The surface that this antibody Fv covers on a flagellar FlbD family protein from Thermoleophilia is built from short strands and their connecting loops, with a helix at one edge. It mixes small and nonpolar side chains with exposed acids. Structures and binding effects alike are computed rather than measured, and may be mistaken.

Target sequence: MITLHKLSGAAFVLNADLIETVESTPDTLITLVDRRRFMVAESVEDVVDAFTRYRRNVMNTPFMSGTMTAAEMAAS

Starting Fv: VH: EVHLQQSGPELVKPGASVKMSCKTSGYGSTSNIIHWMKQSHGKSLEWIGGISLKSGKTTYNQKFKVRATLTVGRSSSTAYMDLRSLTSEDSAVYYCVRQVFIRGDSILVWGAGTTVTVSS VL: DIVLTQSPGSLTVSLGQRATISCRASESLRLAELELLHWYQQKPGQSPKLLIYRASNLNFGIPARFNGSGSGTDFALTINPVEADDVATYFCQQSIREPLTFGGGTKLEIK

This is the structural model for those sequences.
């Protein structure tokens, strides 16, 4: 799941695995594989970054949390 | 760094309209949306609405929808708010606010405010 | 609309003491593992300044004597120790549901 924001500023969570396309129109439009569409306040780059961080967390270690690095966690 | 420059104070009579501006400059990962907030003296804040700088799409708090109009000058990166039929209850500071996205976090950056005084 | 109820409305403390400000929400502000409640400081004549985001995360440049806690519907801002520079009004704000709403504010004064 990733957290995104409506144009009103209110937050919602989206199942990132359902994202098919992300476009600038000129606001950011997310289209899901089931053809539902969401306008979000984030830029296309922000959505791509959130998706990339989501995929890293699914595939990888718990050290990717908040601002804490692997080195910082190892030092504790 | 994101900056919001708001227009100067307004002194107006009851029944008048005012139009205030919020010019944005900035860099980094920011929302397309400028929000407007009202704060009556010594009181809390109320969300009026938001507008996309890119598309001009608006969202409104229904409480304000009848009397507030949000617009945008896309080429100037400026958001505007027009308030109509002013009463003494509209005397307040009006802030424009922009959301900034930082690696999965979202914070608000505030303008300095535009003071509107509706004279009795 | 989500109502945020702050208490107390005003608070007077001595320098070096602890101040605690409560914010209660009419609905849960929890979204997945996030608590979508934020704290702002507003000094007289200035715009609000973000202190704490998502209940407990200290904003950049904010002193560690500010601390946010709570979950669901009950949240608190703690200032320990209170310094003269902390004279201000403090607001909570929710971002889970439209319209965005704020608490009524708590004025902090020094004895």
């Amino acid at each position: 799941m990733i957290t995104l924001h409506k144009l009103s500023g209110a937050a919602f969570v989206l199942n990132a695995d359902l994202i098919e396309t992300v476009e600038s129109t000129p606001d950011t439009l997310i289209t899901l594989v089931d053809r539902r569409r969401f306008m979000v306040a984030e830029s296309v780059e922000d959505v791509v970054d959130a998706f990339t961080r989501y995929r890293r967390n699914v595939m990888n270690t718990p050290f990717m949390s908040g601002t804490m690095t692997a080195a910082e966690m190892a030092a504790s | 760094e994101v900056h919001l420059q708001q227009s100067g104070p307004e002194l107006v009579k009851p029944g008048a309209s005012v139009k205030m501006s919020c010019k944005t400059s900035g860099y980094g990962s920011t929302s397309n949306i400028i929000h407007w907030m009202k704060q009556s003296h010594g009181k809390s804040l109320e969300w009026i609405g938001g507008i996309s700088l890119k598309s001009g799409k608006t969202t409104y708090n229904q409480k304000f929808k009848v009397r507030a109009t949000l617009t945008v000058g896309r080429s100037s990166s400026t958001a505007y708010m027009d308030l109509r039929s002013l009463t003494s209850e509209d005397s307040a500071v009006y802030y424009c606010v922009r959301q900034v996205f930082i690696r999965g976090d979202s914070i608000l950056v505030w303008g300095a405010g535009t003071t509107v005084t509706v004279s009795s | 609309d989500i109502v945020l109820t702050q208490s107390p409305g005003s608070l007077t403390v001595s320098l070096g003491q602890r101040a605690t400000i409560s914010c209660r929400a009419s609905e849960s502000l929890r979204l997945a593992e996030l608590e979508l409640l934020h704290w702002y400081q507003q000094k007289p004549g200035q715009s609000p300044k973000l202190l704490i985001y998502r209940a407990s995360n200290l904003n950049f440049g904010i002193p560690a004597r500010f601390n946010g806690s709570g979950s669901g519907t009950d949240f608190a801002l703690t200032i320990n120790p209170v310094e003269a520079d902390d004279v201000a009004t403090y607001f909570c704000q929710q971002s889970i549901r439209e319209p965005l709403t704020f608490g009524g504010g708590t004025k902090l004064e020094i004895k």

Binder residues are marked heavy or light and numbered sequentially along each chain; unmarked residues are the target's. Each design is made from the working design, the best so far, and compared with it.

The first design pairs heavy S55N with light L31W. Heavy Ser55 rests on Pro26 and hydrogen-bonds to Asp27, while light Leu31 lies across Ala11, Phe12 and Val13. Predicted affinity is severely compromised. No reliable pose emerges, though either larger side chain might crowd its site.

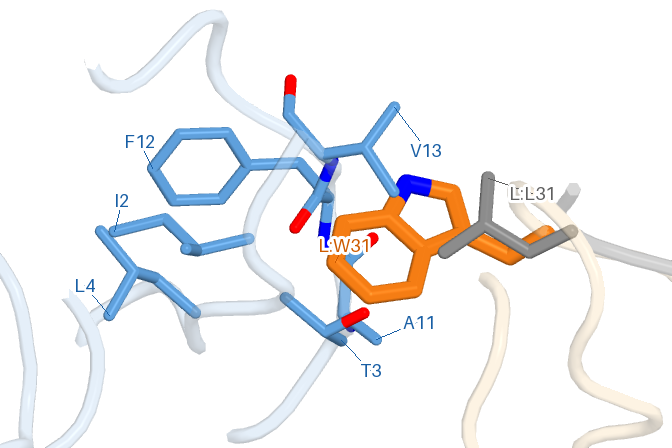
Light L31W overlaid on the earlier pose near Ala11, Phe12 and Val13, with the old side chain gray, the new orange and target residues blue. Dashes in these pictures mark polar contacts in a single prediction; the text goes by what most predictions agree on, which may be fewer bonds.

Heavy K57R comes with light R97V and E98D. Heavy Lys57 touches Leu7, light Arg97 grazes Ala10, and light Glu98 hydrogen-bonds to Ser8. With these changes predicted binding goes up, and all three enter the working design. Heavy Arg57 keeps Leu7, reaches Met39 and forms a salt bridge with Asp27, the likeliest source of the gain. Light Asp98 preserves the Ser8 bond.

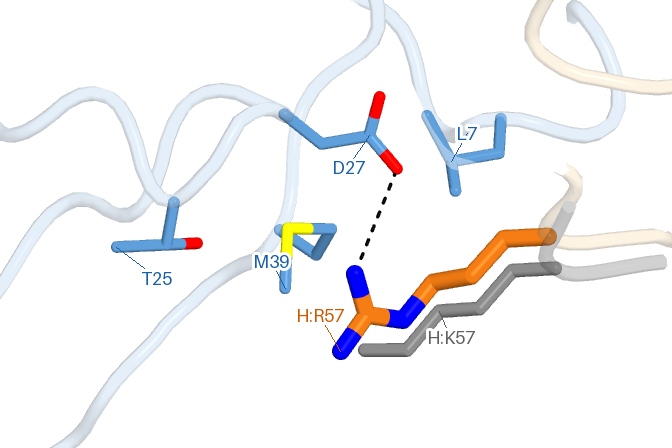
Heavy K57R beside Leu7, Asp27 and Met39.

Heavy T30S and K54R alter a threonine that brushes Ser43 and a lysine lying against Pro26. The modelled interaction is essentially unaffected, and neither change is kept. Heavy Ser30 makes no lasting contact, while heavy Arg54 still meets Pro26, which apparently accepts either long side chain.

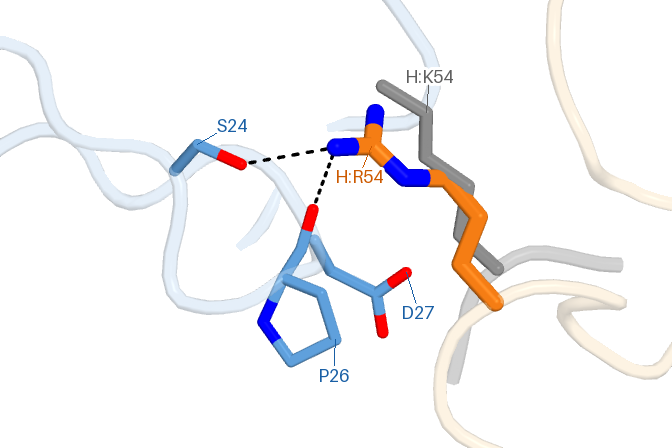
Heavy K54R near Pro26 and Asp27.

Heavy F101S and light L34F replace a ring set against His5, Ala41 and Glu42, and a leucine on Thr3. The predicted advantage lies heavily with the working design. The variant cannot be placed with confidence; serine would plausibly leave the ring's space empty.

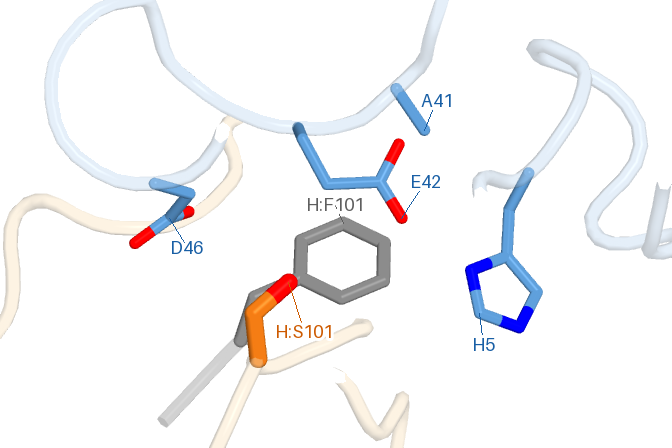
Heavy F101S with His5, Ala41 and Glu42.

Heavy F101R changes the same ring, and light L31M the leucine over Ala11 to Val13. Computed affinity is badly compromised. Again the pose is uncertain, but nearby acids seem insufficient to make arginine a substitute for phenylalanine.

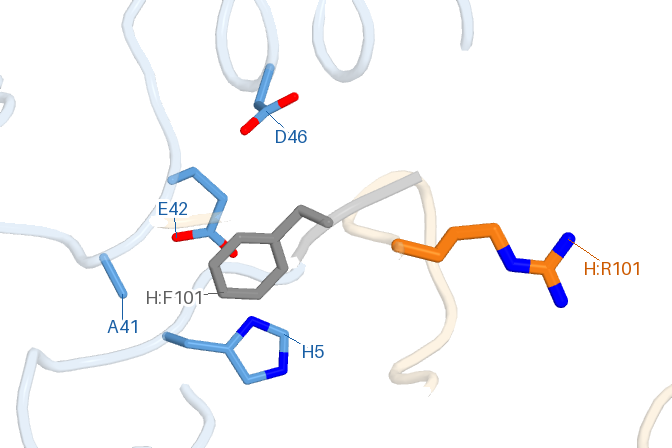
Heavy F101R overlaid on the earlier pose near His5, Glu42 and Asp46.

Light L36F and V97R change residues that only skim Ala11 and Ala10, respectively. Binding is predicted to rise, and both are carried forward, restoring the original light Arg97. Light Phe36 covers Thr3 and Ala11, probably filling space that leucine left open. Light Ala32 gains Val13, although light Leu31, Leu34 and Leu100 lose Ala11, Thr3 and Gly9, respectively.

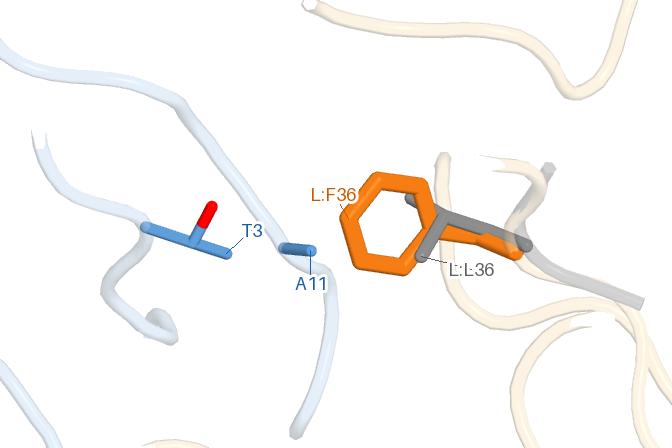
Light L36F beside Thr3 and Ala11.

Next come light S95H and I96V. Light Ser95 shares a backbone hydrogen bond with Ala11, and light Ile96 just reaches Ala10 and Ala11. The modelled interaction benefits, and both join the working design. Light His95 keeps the bond and lies on Gly9 and Ala10, whose smallness probably lets a ring approach closely. Light Val96 stays peripheral, and light Leu31 regains Ala11.

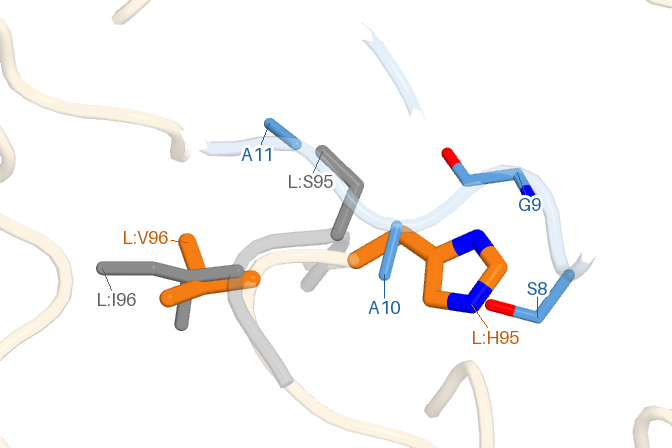
Light S95H and I96V along Ser8 to Ala11.

Heavy F101P and R103K accompany light H95S, replacing the ring at His5, an arginine grazing Arg53, and the ring over Gly9 and Ala10. The prediction strongly favors the working design. Heavy Pro101 merely brushes Asp46, light Ser95 keeps only the backbone bond, and heavy Gln99 and Ser106 lose a Gly9 bond and the His5 contact, respectively. Removing both rings probably uncovers too much surface.

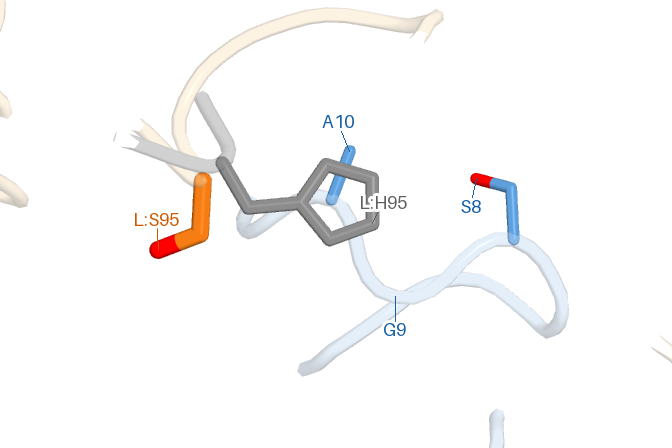
Light H95S beside Ser8, Gly9 and Ala10.

Heavy Q99F and light F36Y alter a glutamine hydrogen-bonded to the Gly9 backbone and the ring on Thr3 and Ala11. Expected affinity is greatly compromised. Light Tyr36 adds a hydrogen bond to Thr3, but heavy Phe99 can only lean on Gly9. Leaving that backbone without its polar partner may be the greater cost.

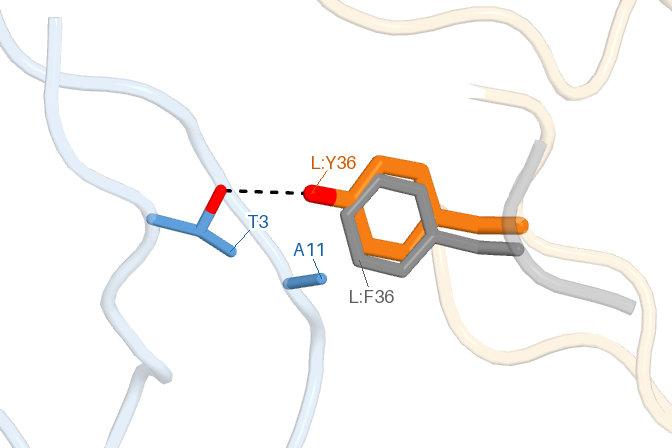
Light F36Y with Thr3 and Ala11.

Heavy R57N, light F36N and light V96R change the salt-bridge partner of Asp27, the ring on Thr3 and Ala11, and a valine skirting Ala10 and Ala11. Predicted binding goes down. Heavy Asn57 offers Asp27 only a neutral hydrogen bond, light Asn36 hardly reaches Ala11, and heavy Gln99 loses its Gly9 bond. Lost charge and lost coverage could both contribute.

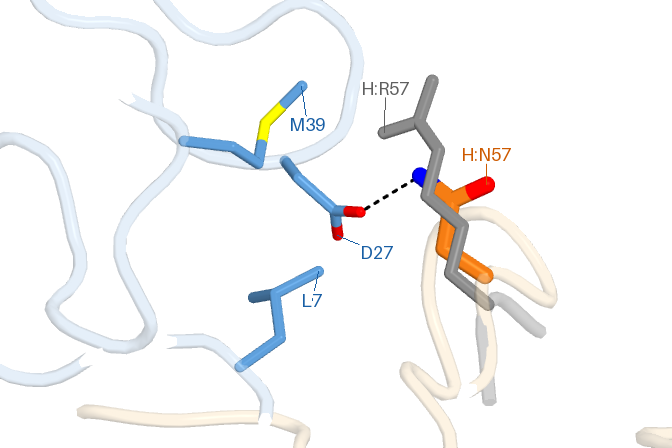
Heavy R57N near Leu7, Asp27 and Met39.

Heavy I33D replaces an isoleucine against Leu7 and Ala41, while light H95S removes the ring from Gly9 and Ala10. The computed interaction suffers severely. No dependable pose results, but burying a carboxylate against nonpolar side chains would probably be costly.

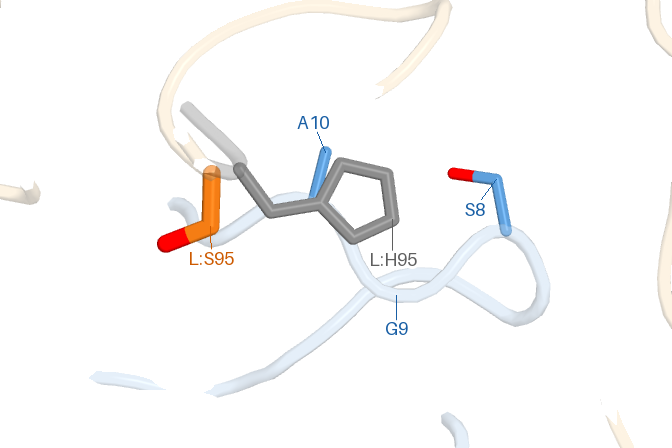
Light H95S next to Ser8, Gly9 and Ala10.

Heavy S55D and F101V change the serine bonded to Asp27 and the ring against His5, Ala41 and Glu42. The working design holds a large predicted advantage. The variant's placement is unresolved; aspartate might repel Asp27, and valine may be too short to stand in for the ring.

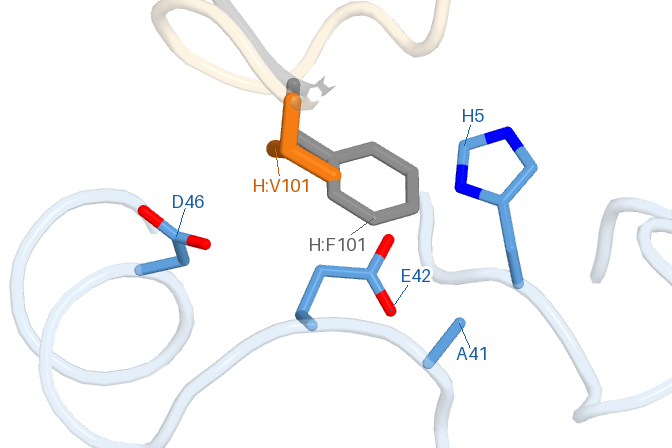
Heavy F101V with His5, Ala41 and Glu42.

Heavy N32G and light E35Q involve an asparagine that scarcely meets Ala41 and a glutamate with no persistent contact. Predicted affinity improves, and the working design takes both. Neither new residue touches the target steadily, so the contacts do not explain the gain.

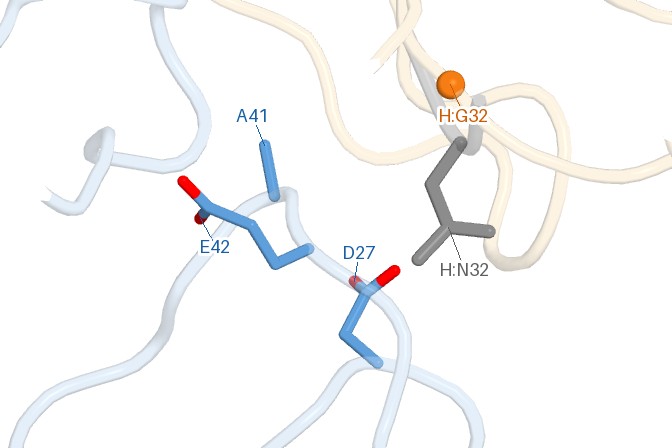
Heavy N32G near Asp27, Ala41 and Glu42.

Heavy H35N and S52R come with light D98T. Heavy His35 grazes Ser8 and Gly9, heavy Ser52 hydrogen-bonds to Asp27, and light Asp98 to Ser8. Modelled binding falls steeply. Heavy Arg52 forms a salt bridge with Asp27 and a hydrogen bond to the Ala41 backbone, but the Ser8 bond disappears and light His95 leaves Gly9 and Ala10. Losses along this turn may outweigh the new charge pair.

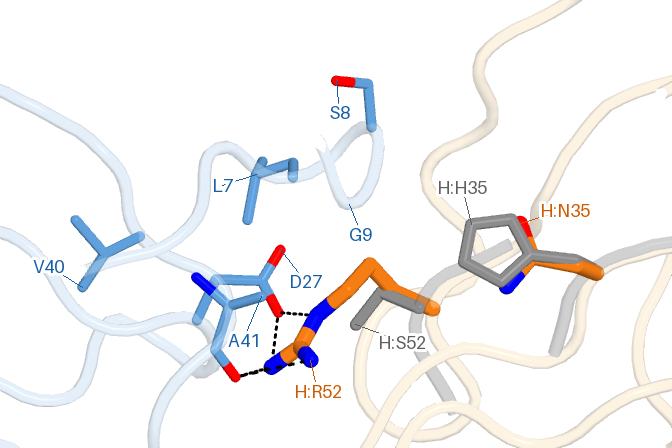
Heavy S52R and H35N near Leu7, Ser8, Asp27 and Ala41.

Heavy R57I and light L31M replace the arginine at Leu7 and Asp27 and the leucine now on Ala11 and Phe12. The predicted interaction suffers. Light Met31 keeps both neighbors and heavy Ile57 keeps Leu7, leaving the missing salt bridge as the likeliest cause.

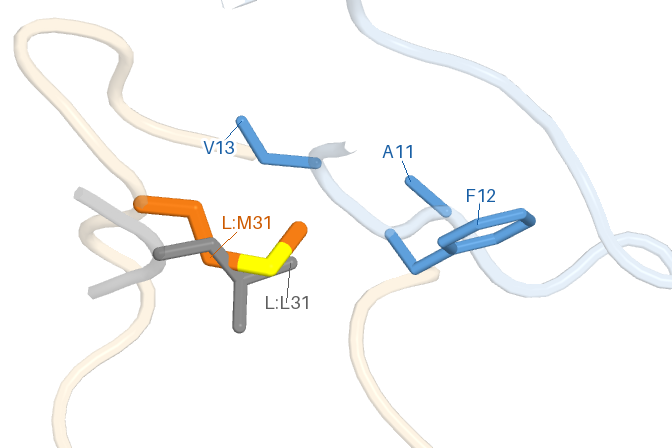
Light L31M beside Ala11, Phe12 and Val13.

Heavy F101Y and G104T alter the ring at His5, Ala41 and Glu42 and a glycine just reaching Thr3 and Arg53. The predicted advantage goes to the working design by a wide margin. Heavy Tyr101 retains the ring's partners, while light His95 loses Gly9. The contacts explain little, though the added hydroxyl or a constrained loop could be responsible.

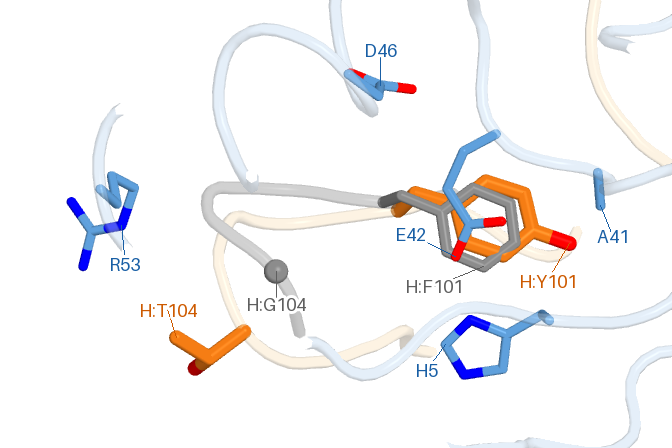
Heavy F101Y and G104T near His5, Glu42 and Arg53.

Heavy F101Y now accompanies heavy I33L and light L31V, whose original residues cover Leu7 and Ala41, and Ala11 and Phe12, respectively. Computed affinity is sharply compromised. Both new heavy residues keep their neighbors, but light Val31 shifts to Val13, and heavy Gln99 and light His95 no longer rest on Gly9. Small differences in shape may unsettle the fit.

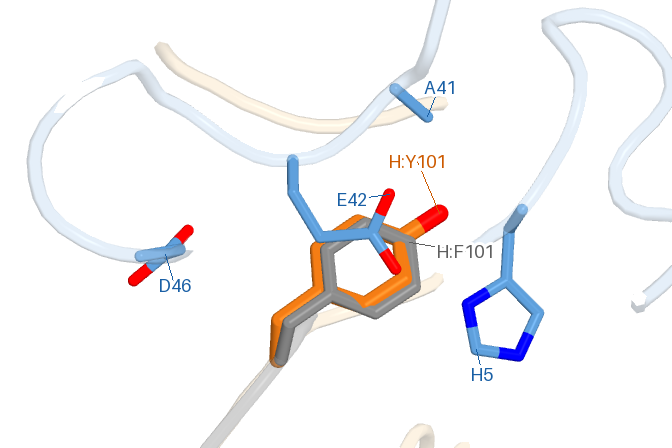
Heavy F101Y with His5, Ala41 and Glu42.

Heavy F101I and light V96I change the ring at His5, Ala41 and Glu42 and the valine skirting Ala10 and Ala11. Binding is expected to drop. Heavy Ile101 meets Glu42 and Asp46 but misses His5 and Ala41, heavy Ile33 loses Leu7, and heavy Gln99 loses Gly9. Light Ile96 remains marginal, suggesting that the missing ring is the main cost.

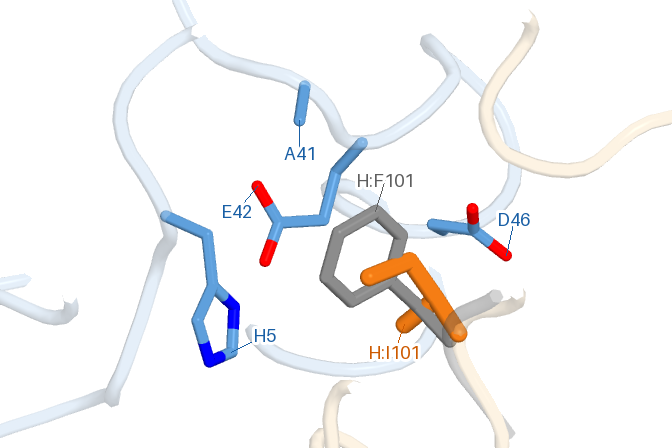
Heavy F101I near His5, Glu42 and Asp46.

The best design overall carries heavy N32G and K57R with light E35Q, L36F, S95H, I96V and E98D. It is predicted to bind far better than the starting Fv, with a confidently modelled interface.

Final Fv: VH: EVHLQQSGPELVKPGASVKMSCKTSGYGSTSGIIHWMKQSHGKSLEWIGGISLKSGRTTYNQKFKVRATLTVGRSSSTAYMDLRSLTSEDSAVYYCVRQVFIRGDSILVWGAGTTVTVSS VL: DIVLTQSPGSLTVSLGQRATISCRASESLRLAELQFLHWYQQKPGQSPKLLIYRASNLNFGIPARFNGSGSGTDFALTINPVEADDVATYFCQQHVRDPLTFGGGTKLEIK

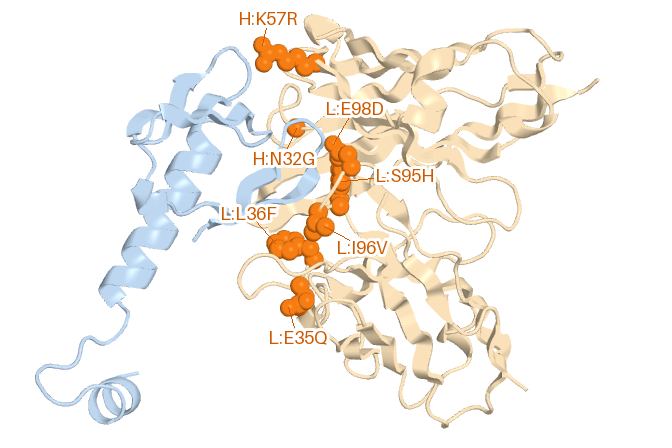
The final complex, with the target pale blue, the binder pale orange and side chains that differ from the start as orange spheres.

The predictions favor close coverage of the target from Thr3 to Phe12, although no change was tested alone. That means phenylalanine at heavy 101 against His5, Ala41 and Glu42, phenylalanine at light 36 over Thr3 and Ala11, and histidine at light 95 over Gly9 and Ala10, with its backbone bonded to Ala11. Heavy Ile33 and light Leu31 supply aliphatic cover for Leu7 and Phe12. Among polar partners, the models prefer heavy Arg57 and the small heavy Ser52 and Ser55 at Asp27, heavy Gln99 at the Gly9 backbone, and an acid at light 98 for Ser8.

The predictions argue against replacing heavy Phe101, even with tyrosine, against placing acids beside Leu7 or Asp27, and against giving up the heavy Arg57 salt bridge. They also disfavor buying a new polar contact at the expense of the fit around Ser8 and Gly9.